Scientist: The target is a DUF1874 domain-containing protein, with this sequence: MKYLLNSAVITTPGVYEYRLITPKQAREWYSNDVISTIGYEETASALSLLLGHPVAVNRITIKMNRGDEALVFRLVLPPGSPRIDPKDKGQIMQHVNAGHWELGLLRKIGE

The starting minibinder is: NKKKKKIKIIFYFPDEIFYLEIEFEIDEDIDVEIDDIKVYDKNGKLLSETKDVDDAFNEIEKYREKLNQ

A model of the two together, with the target as the first chain:
Amino acid sequence: MKYLLNSAVITTPGVYEYRLITPKQAREWYSNDVISTIGYEETASALSLLLGHPVAVNRITIKMNRGDEALVFRLVLPPGSPRIDPKDKGQIMQHVNAGHWELGLLRKIGE
Amino acid sequence: NKKKKKIKIIFYFPDEIFYLEIEFEIDEDIDVEIDDIKVYDKNGKLLSETKDVDDAFNEIEKYREKLNQ
Repeated sequence: MKYLLNSAVITTPGVYEYRLITPKQAREWYSNDVISTIGYEETASALSLLLGHPVAVNRITIKMNRGDEALVFRLVLPPGSPRIDPKDKGQIMQHVNAGHWELGLLRKIGE
Repeated sequence: NKKKKKIKIIFYFPDEIFYLEIEFEIDEDIDVEIDDIKVYDKNGKLLSETKDVDDAFNEIEKYREKLNQ
């Protein structure tokens, strides 16, 4: 299975492989069978822009099995930046446009 | 009863590998409490320790930037 994740929702024990990827690589990885687990509209909007596809809000808990993959979006703020309210779309989009984020590909490789 | 569970994440960078171990407790409730997150280099040297997932990822990013200098 393929997922969109916030890293804070990884609750399935196991061994995972993680690598940074570019937006181009994320768009190549993305497919219609990807399941969103993104919990906020603002985060989903940011991902939609980066992927070039609509991302749905879907507040679910998932269990990743070996071979499952996830695209992980993280904001990476400059040092000294104030905390962002994840519901404040304006602040989130400002950081997205400024490149203050990373994309990672997470794969469960062991139990 | 609380059960301790572990997630290990292997970070792949050009020519470098880092490890993130998350130890957390899960009761049969829906709540998850992270007890400890340890960041290691490729040789198993402990680099940092935190209870916040974003702090652990940020520590790895700081180390990655240092290697690129």

All structures and binding outcomes here are computed predictions, not laboratory measurements.

The first variant carries V32E and D54E. Binder V32 rests against target T11, while D54 forms a salt bridge and a backbone hydrogen bond with target R74. Do these mutations make the binder less effective?

Colleague: Yes, predicted binding is weaker, so the starting design remains the current lead. E32 still touches T11. E54 keeps the salt bridge but trades the other bond for one to target S7. The cost may come from glutamate's extra length at 54 or from putting a charge in valine's place.

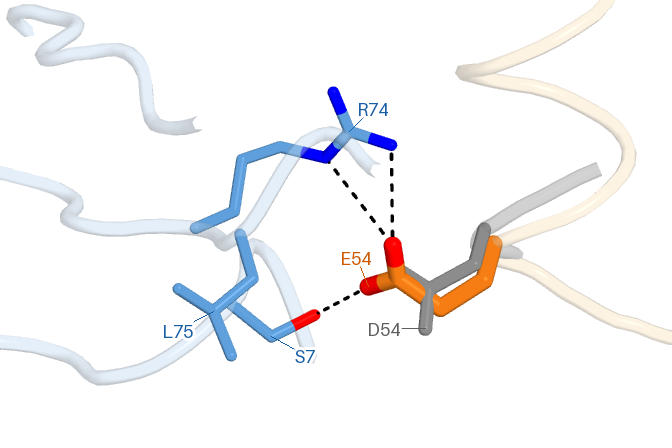
D54E beside target S7, R74 and L75, with the old side chain gray, the new one orange and the target's residues blue. Throughout, dashed lines are the polar contacts of just the one model drawn; only those that persist from model to model count as bonds in the text.

Scientist: Binder I9, on the first strand, lies against target Y16 and Y18, and R64, on the helix, grazes target L20. Do I9L and R64K make a better binder?

Colleague: No, a much worse one in the prediction, with no reliable placement on the target. Both changes are conservative, but leucine branches differently and favors strands less than isoleucine, which might matter here.

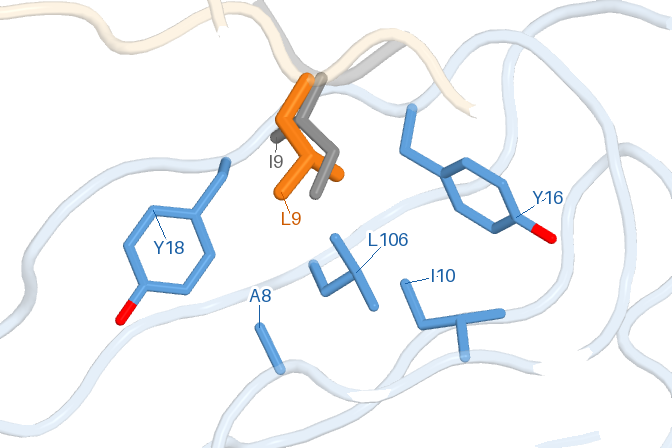
I9L with target A8, I10, Y16 and Y18.

Scientist: Binder I7 nestles among target I10, T11, T12 and Y16, and F24, on the second strand, meets target T11. In which direction do I7W and F24L push binding?

Colleague: Downward, by the prediction, and the binder's position becomes uncertain. Tryptophan may be too bulky for the space isoleucine fills, though F24L could contribute.

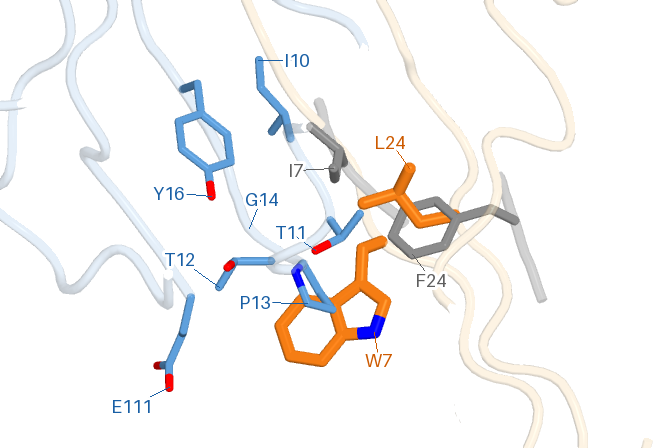
I7W and F24L overlaid on the earlier design's pose, near target I10, T11, T12 and Y16.

Scientist: Next come Y12G, F13I and D54Y. Binder Y12 hydrogen-bonds to target E17, touches R19 and pairs its backbone with Y18. F13 leans on target L20, and D54 bridges to R74. True or false: compared with the current lead, binding changes very little.

Colleague: False; predicted binding deteriorates sharply, and no dependable complex emerges. Glycine probably loosens the strand, while tyrosine at 54 cannot form a salt bridge. F13I's share is unknown.

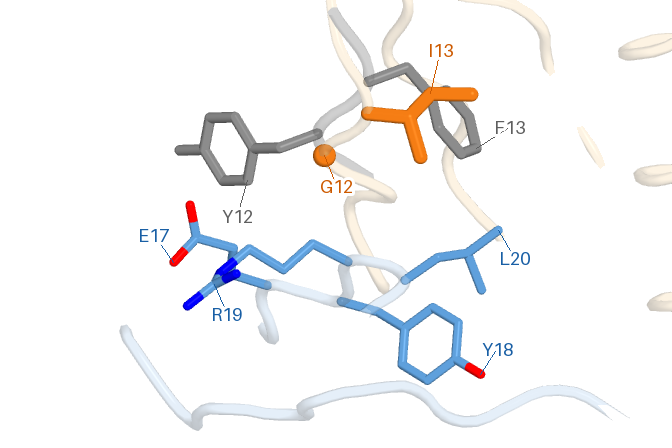
Y12G and F13I with target E17, Y18, R19 and L20.

Scientist: Which way does binding move with I9Y, I26T and N58D? Binder I9 contacts target Y16 and Y18, I26 brushes target T11, and N58 hydrogen-bonds to target R74.

Colleague: Downward in the model, which leaves the arrangement unresolved. Aspartate ought to suit a neighboring arginine, so I suspect the large ring at 9 or the loss of hydrophobic bulk at 26.

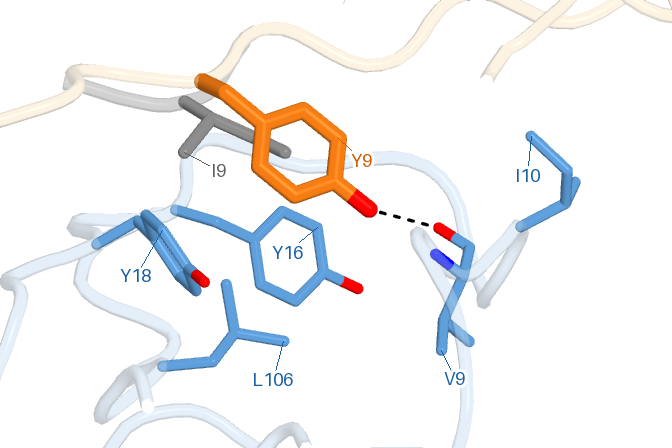
I9Y with target I10, Y16, Y18 and L106.

Scientist: Binder K8 pairs its backbone with target G14 and Y16 and lies across V15. How would K8E, along with N58L at the R74 contact, change the interaction?

Colleague: They are expected to weaken it greatly, and no convincing bound structure appears. Leucine's side chain cannot hydrogen-bond to target R74. Glutamate could keep the backbone pairing, but reversing the charge may be unfavorable with target E17 on the partner strand.

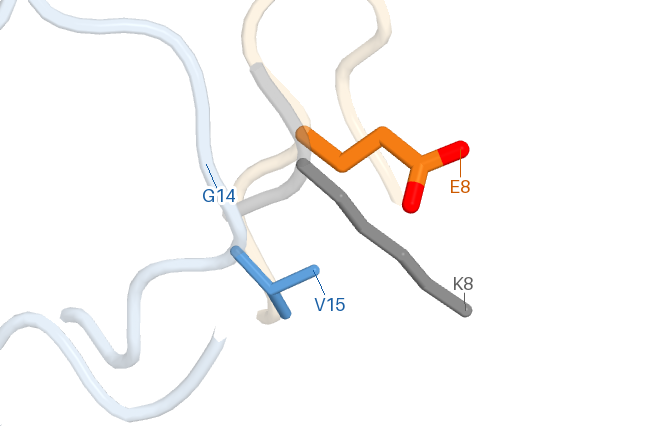
K8E next to target G14 and V15.

Scientist: Binder F57 sits against target Y18 and R74, and I9 also touches that Y18. Do I9F and F57Q leave the binder less effective?

Colleague: Yes, far less by the prediction, with no trustworthy docking. Glutamine gives up a flat ring suited to tyrosine and arginine neighbors, and phenylalanine may crowd position 9.

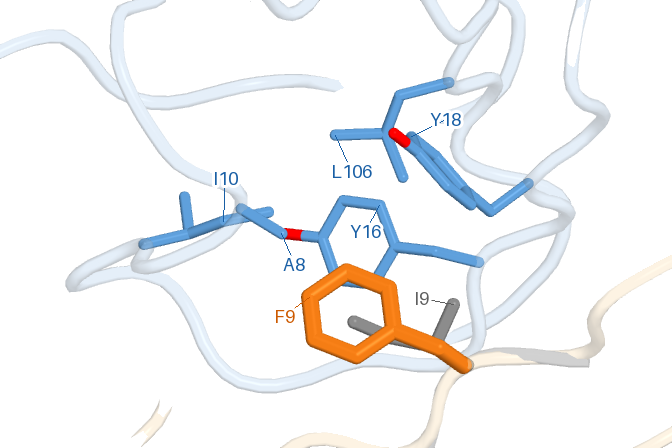
I9F among target A8, I10, Y16 and Y18.

Scientist: Binder K6 makes a backbone hydrogen bond with target G14, and F24 touches target T11. Do K6R and F24W improve the binder?

Colleague: No, it is predicted to be much worse, and its placement is unclear. Arginine preserves the charge and should permit the same backbone bond, so the larger ring at 24 is the likelier problem.

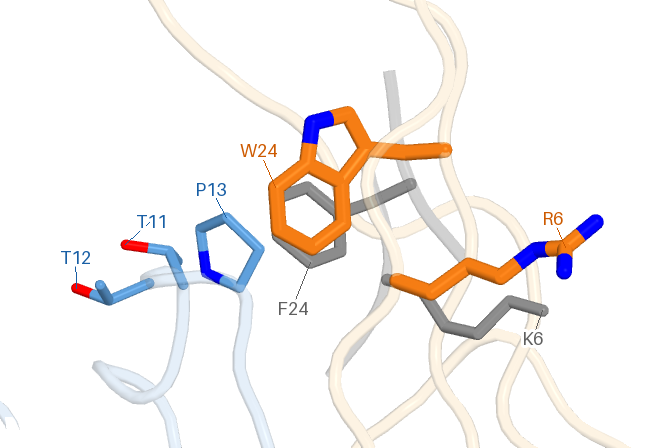
F24W and K6R near target T11, T12 and P13.

Scientist: Where do I7T and N58M push binding? Binder I7 fits against the target's I10 to T12 loop and Y16, and N58 bonds to target R74.

Colleague: Downward, as computed, without a well-defined complex. Threonine keeps isoleucine's branching but is smaller and more polar, so it may fill that spot poorly. Methionine also gives up the polar partner for R74.

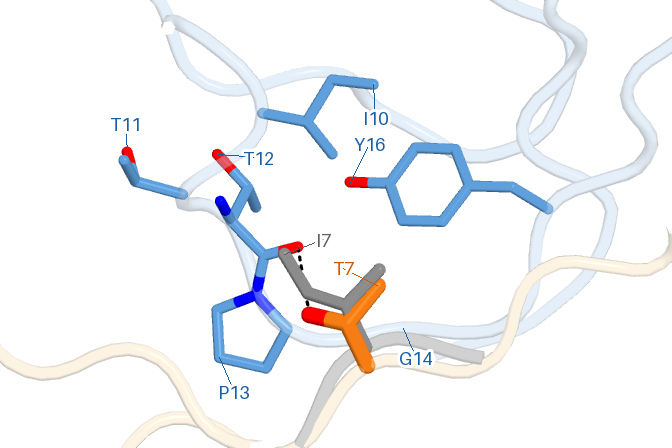
I7T with target I10, T11, T12 and Y16.

Scientist: Binder K5 lies on target P13, beside I7's contacts with the same loop. True or false: K5V and I7F make little difference to binding.

Colleague: False; modelled binding falls steeply, and the binder has no settled position. Phenylalanine is hydrophobic like isoleucine, so shape may be what matters at 7. Valine might also be too short to cover P13.

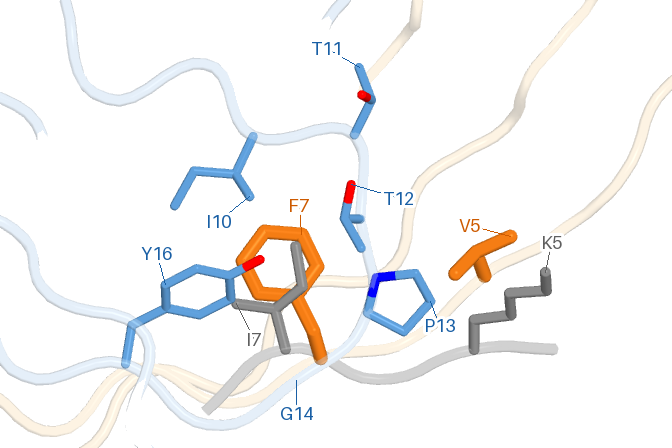
I7F and K5V with target I10, T11, T12, P13 and Y16.

Scientist: Binder F11 and F57 both contact target Y18, with F57 also on R74, and I26 just reaches target T11. Which direction does binding take with F11V, I26N and F57D?

Colleague: Far downward in the prediction, which gives no credible binding geometry. Removing both rings probably leaves Y18 poorly covered, and asparagine at 26 could unsettle the binder's own fold.

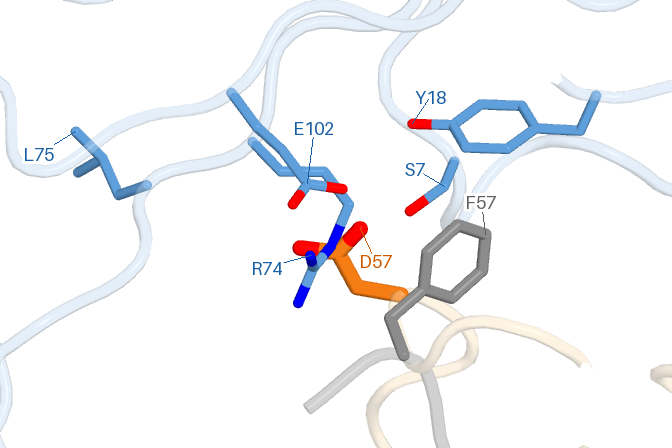
F57D superimposed on the earlier design's pose, with target S7, Y18, R74 and E102.

Scientist: How would I7N, F11W and Y12F alter the interaction? Binder I7 touches the target's loop and Y16, F11 touches target Y18, and Y12 hydrogen-bonds to target E17.

Colleague: They would weaken it considerably, according to the model, and the complex is uncertain. Asparagine puts a polar group into a largely nonpolar contact, and tryptophan may overfill position 11. Y12F removes a hydroxyl, but nothing here shows that loss matters.

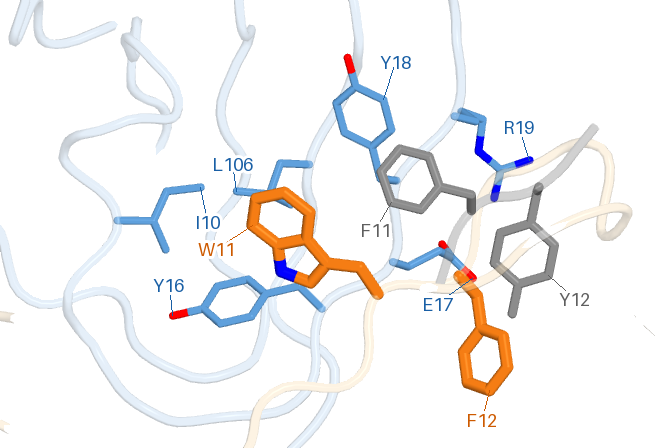
Y12F and F11W laid over the earlier design's pose, with target Y16, E17, Y18 and R19.

Scientist: Now take F11Y, V32L and D54M, where the binder meets target Y18, T11 and R74, respectively. Is the result less effective at binding?

Colleague: Yes, it is predicted to be. Y11 stays on target Y18, but L32 only skims target I10, and M54 finds no lasting partner. Binder I10 gains contact with target E17, while I9 and F57 lose Y18 and F24 loses T11. Giving up the salt bridge may let the interface shift.

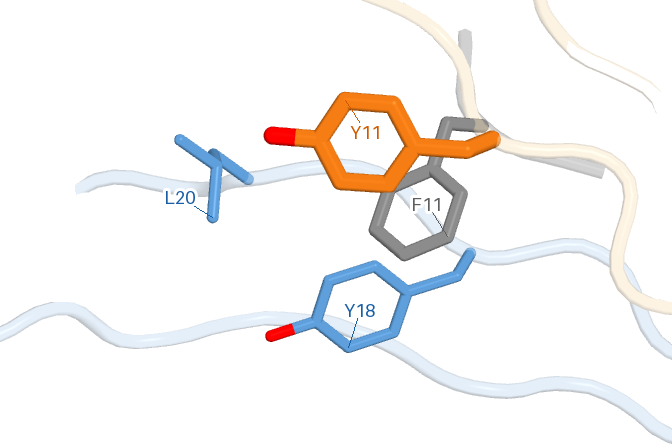
F11Y beside target Y18 and L20.

Scientist: Binder F57 covers target Y18 and R74, and R64 lightly touches target L20. Do F57I and R64K give a better binder?

Colleague: No, a far worse one as modelled, with no reliable fit. Being hydrophobic may not suffice at 57, where a ring offers a broad face. However, R64K also appeared in an earlier large drop, so it could be responsible. The starting design is still the current lead.

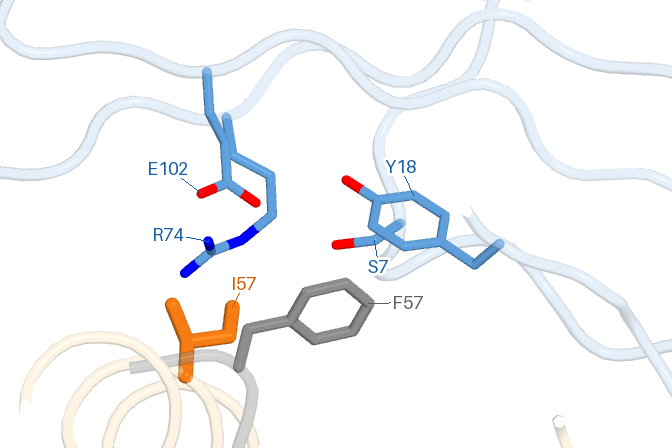
F57I placed on the earlier design's pose, with target S7, Y18, R74 and E102.

Scientist: Binder K8 pairs with target G14 and Y16 and touches V15, F11 rests on target Y18, and N58 hydrogen-bonds to target R74. Which way do K8R, F11H and N58D push binding?

Colleague: Strongly upward in the prediction, making this the current lead. R8 keeps lysine's contacts. H11 stays against Y18, adds a hydrogen bond to its backbone and reaches target L20. D58 forms a salt bridge with R74, joining D54. These polar gains plausibly help, but none is tested alone, and N58D was also part of an earlier losing variant.

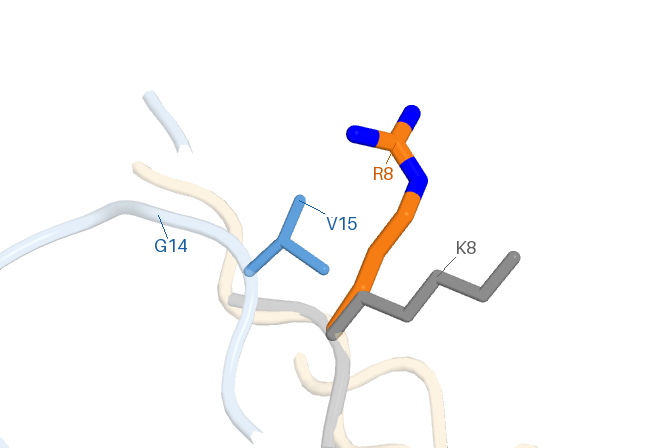
K8R alongside target G14 and V15.

Scientist: In that design, binder Y12 touches and hydrogen-bonds to target E17 and pairs with Y18, while F24 contacts target T11. True or false: Y12I and F24I barely change binding.

Colleague: False; computed binding improves, and both carry forward into the current lead. I12 loses the bond to E17 but keeps the packing and backbone pairing, and I24 only grazes target T11 and P13. Binder I9 now meets target I10, V53 meets A8, and D54 bonds to S7, while H11 loses its new contacts. Isoleucine favors strands, so it may steady the binder's sheet.

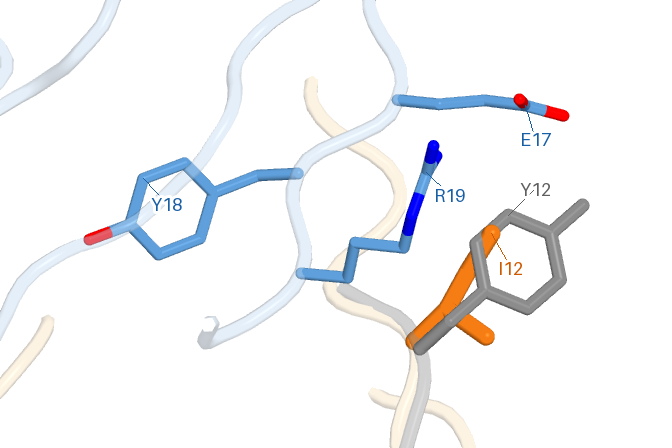
Y12I with target E17, Y18 and R19.

Scientist: Binder E61 sits close to target E102, another negative charge, and N68 has no consistent target contact. Which way does binding move with E61I and N68L?

Colleague: Upward, the model predicts, so this becomes the current lead. I61 settles against target V76, and binder I7 gains contact with target T11. L68 still has no regular partner. Exchanging charge repulsion for a hydrophobic contact is the likeliest explanation, though N68L could act indirectly.

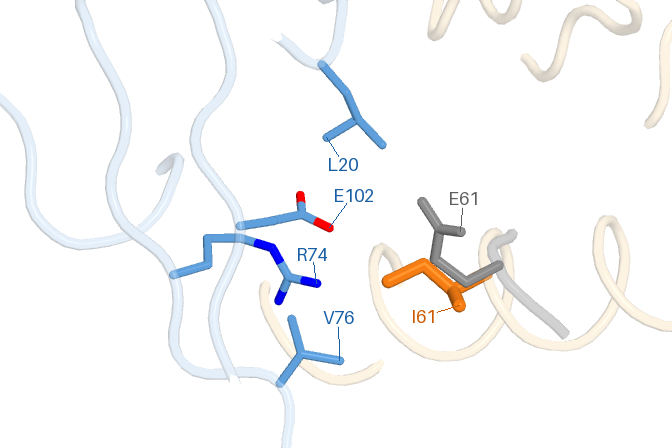
E61I with target L20, R74, V76 and E102.

Scientist: Binder I9 now touches target I10, and D54 bonds to target S7 and bridges to R74. How would I9R and D54R affect the interaction?

Colleague: They would weaken it severely in the prediction, leaving no clear bound arrangement, so neither is kept. R54 presumably repels target R74, and R9 brings a charge into hydrophobic surroundings.

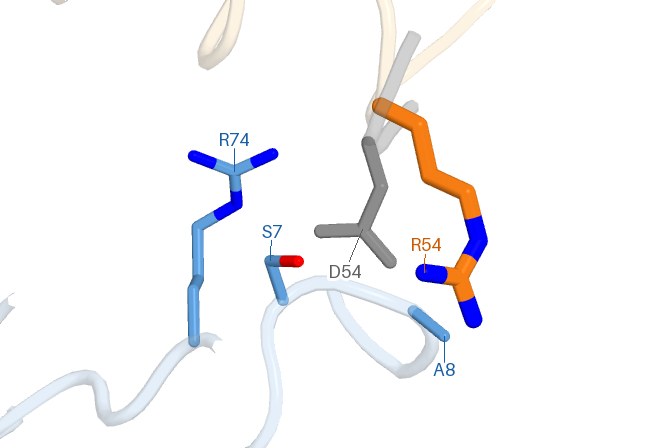
D54R near target S7, A8 and R74.

Scientist: Which design is best overall?

Colleague: The one carrying K8R, F11H, Y12I, F24I, N58D, E61I and N68L. It is predicted to bind far better than the start, with a confidently modelled interface. Its sequence is: NKKKKKIRIIHIFPDEIFYLEIEIEIDEDIDVEIDDIKVYDKNGKLLSETKDVDDAFDEIIKYREKLLQ

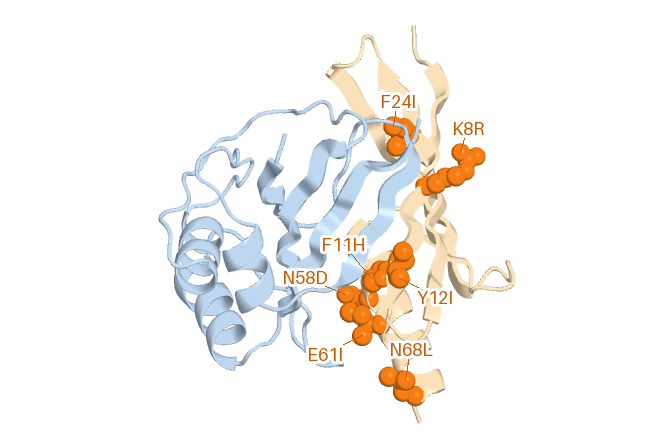
The final complex, with the target pale blue, the binder pale orange and side chains that differ from the start as orange spheres.

Scientist: What does this target want from a binder?

Colleague: The predictions favor a strand that pairs with target G14, Y16 and Y18 through the backbones of binder positions 6, 8, 10 and 12. Along it, they favor isoleucine at 7 and 9 against the target's loop around I10, a positive side chain at 8, and a modest ring such as histidine at 11 against target Y18. Strand-forming isoleucine suits 12 and 24, and F13 stays on target L20.

On the binder's helix, they favor aspartates at 54 and 58 for target R74, phenylalanine at 57 against Y18 and R74, and a hydrophobic residue at 61 for V76.

They disfavor bulky or polar replacements at 7 and 9, glycine at 12, losing the ring at 57, and like charges facing target R74 or E102. Since every variant combines mutations, each single-position preference remains an inference.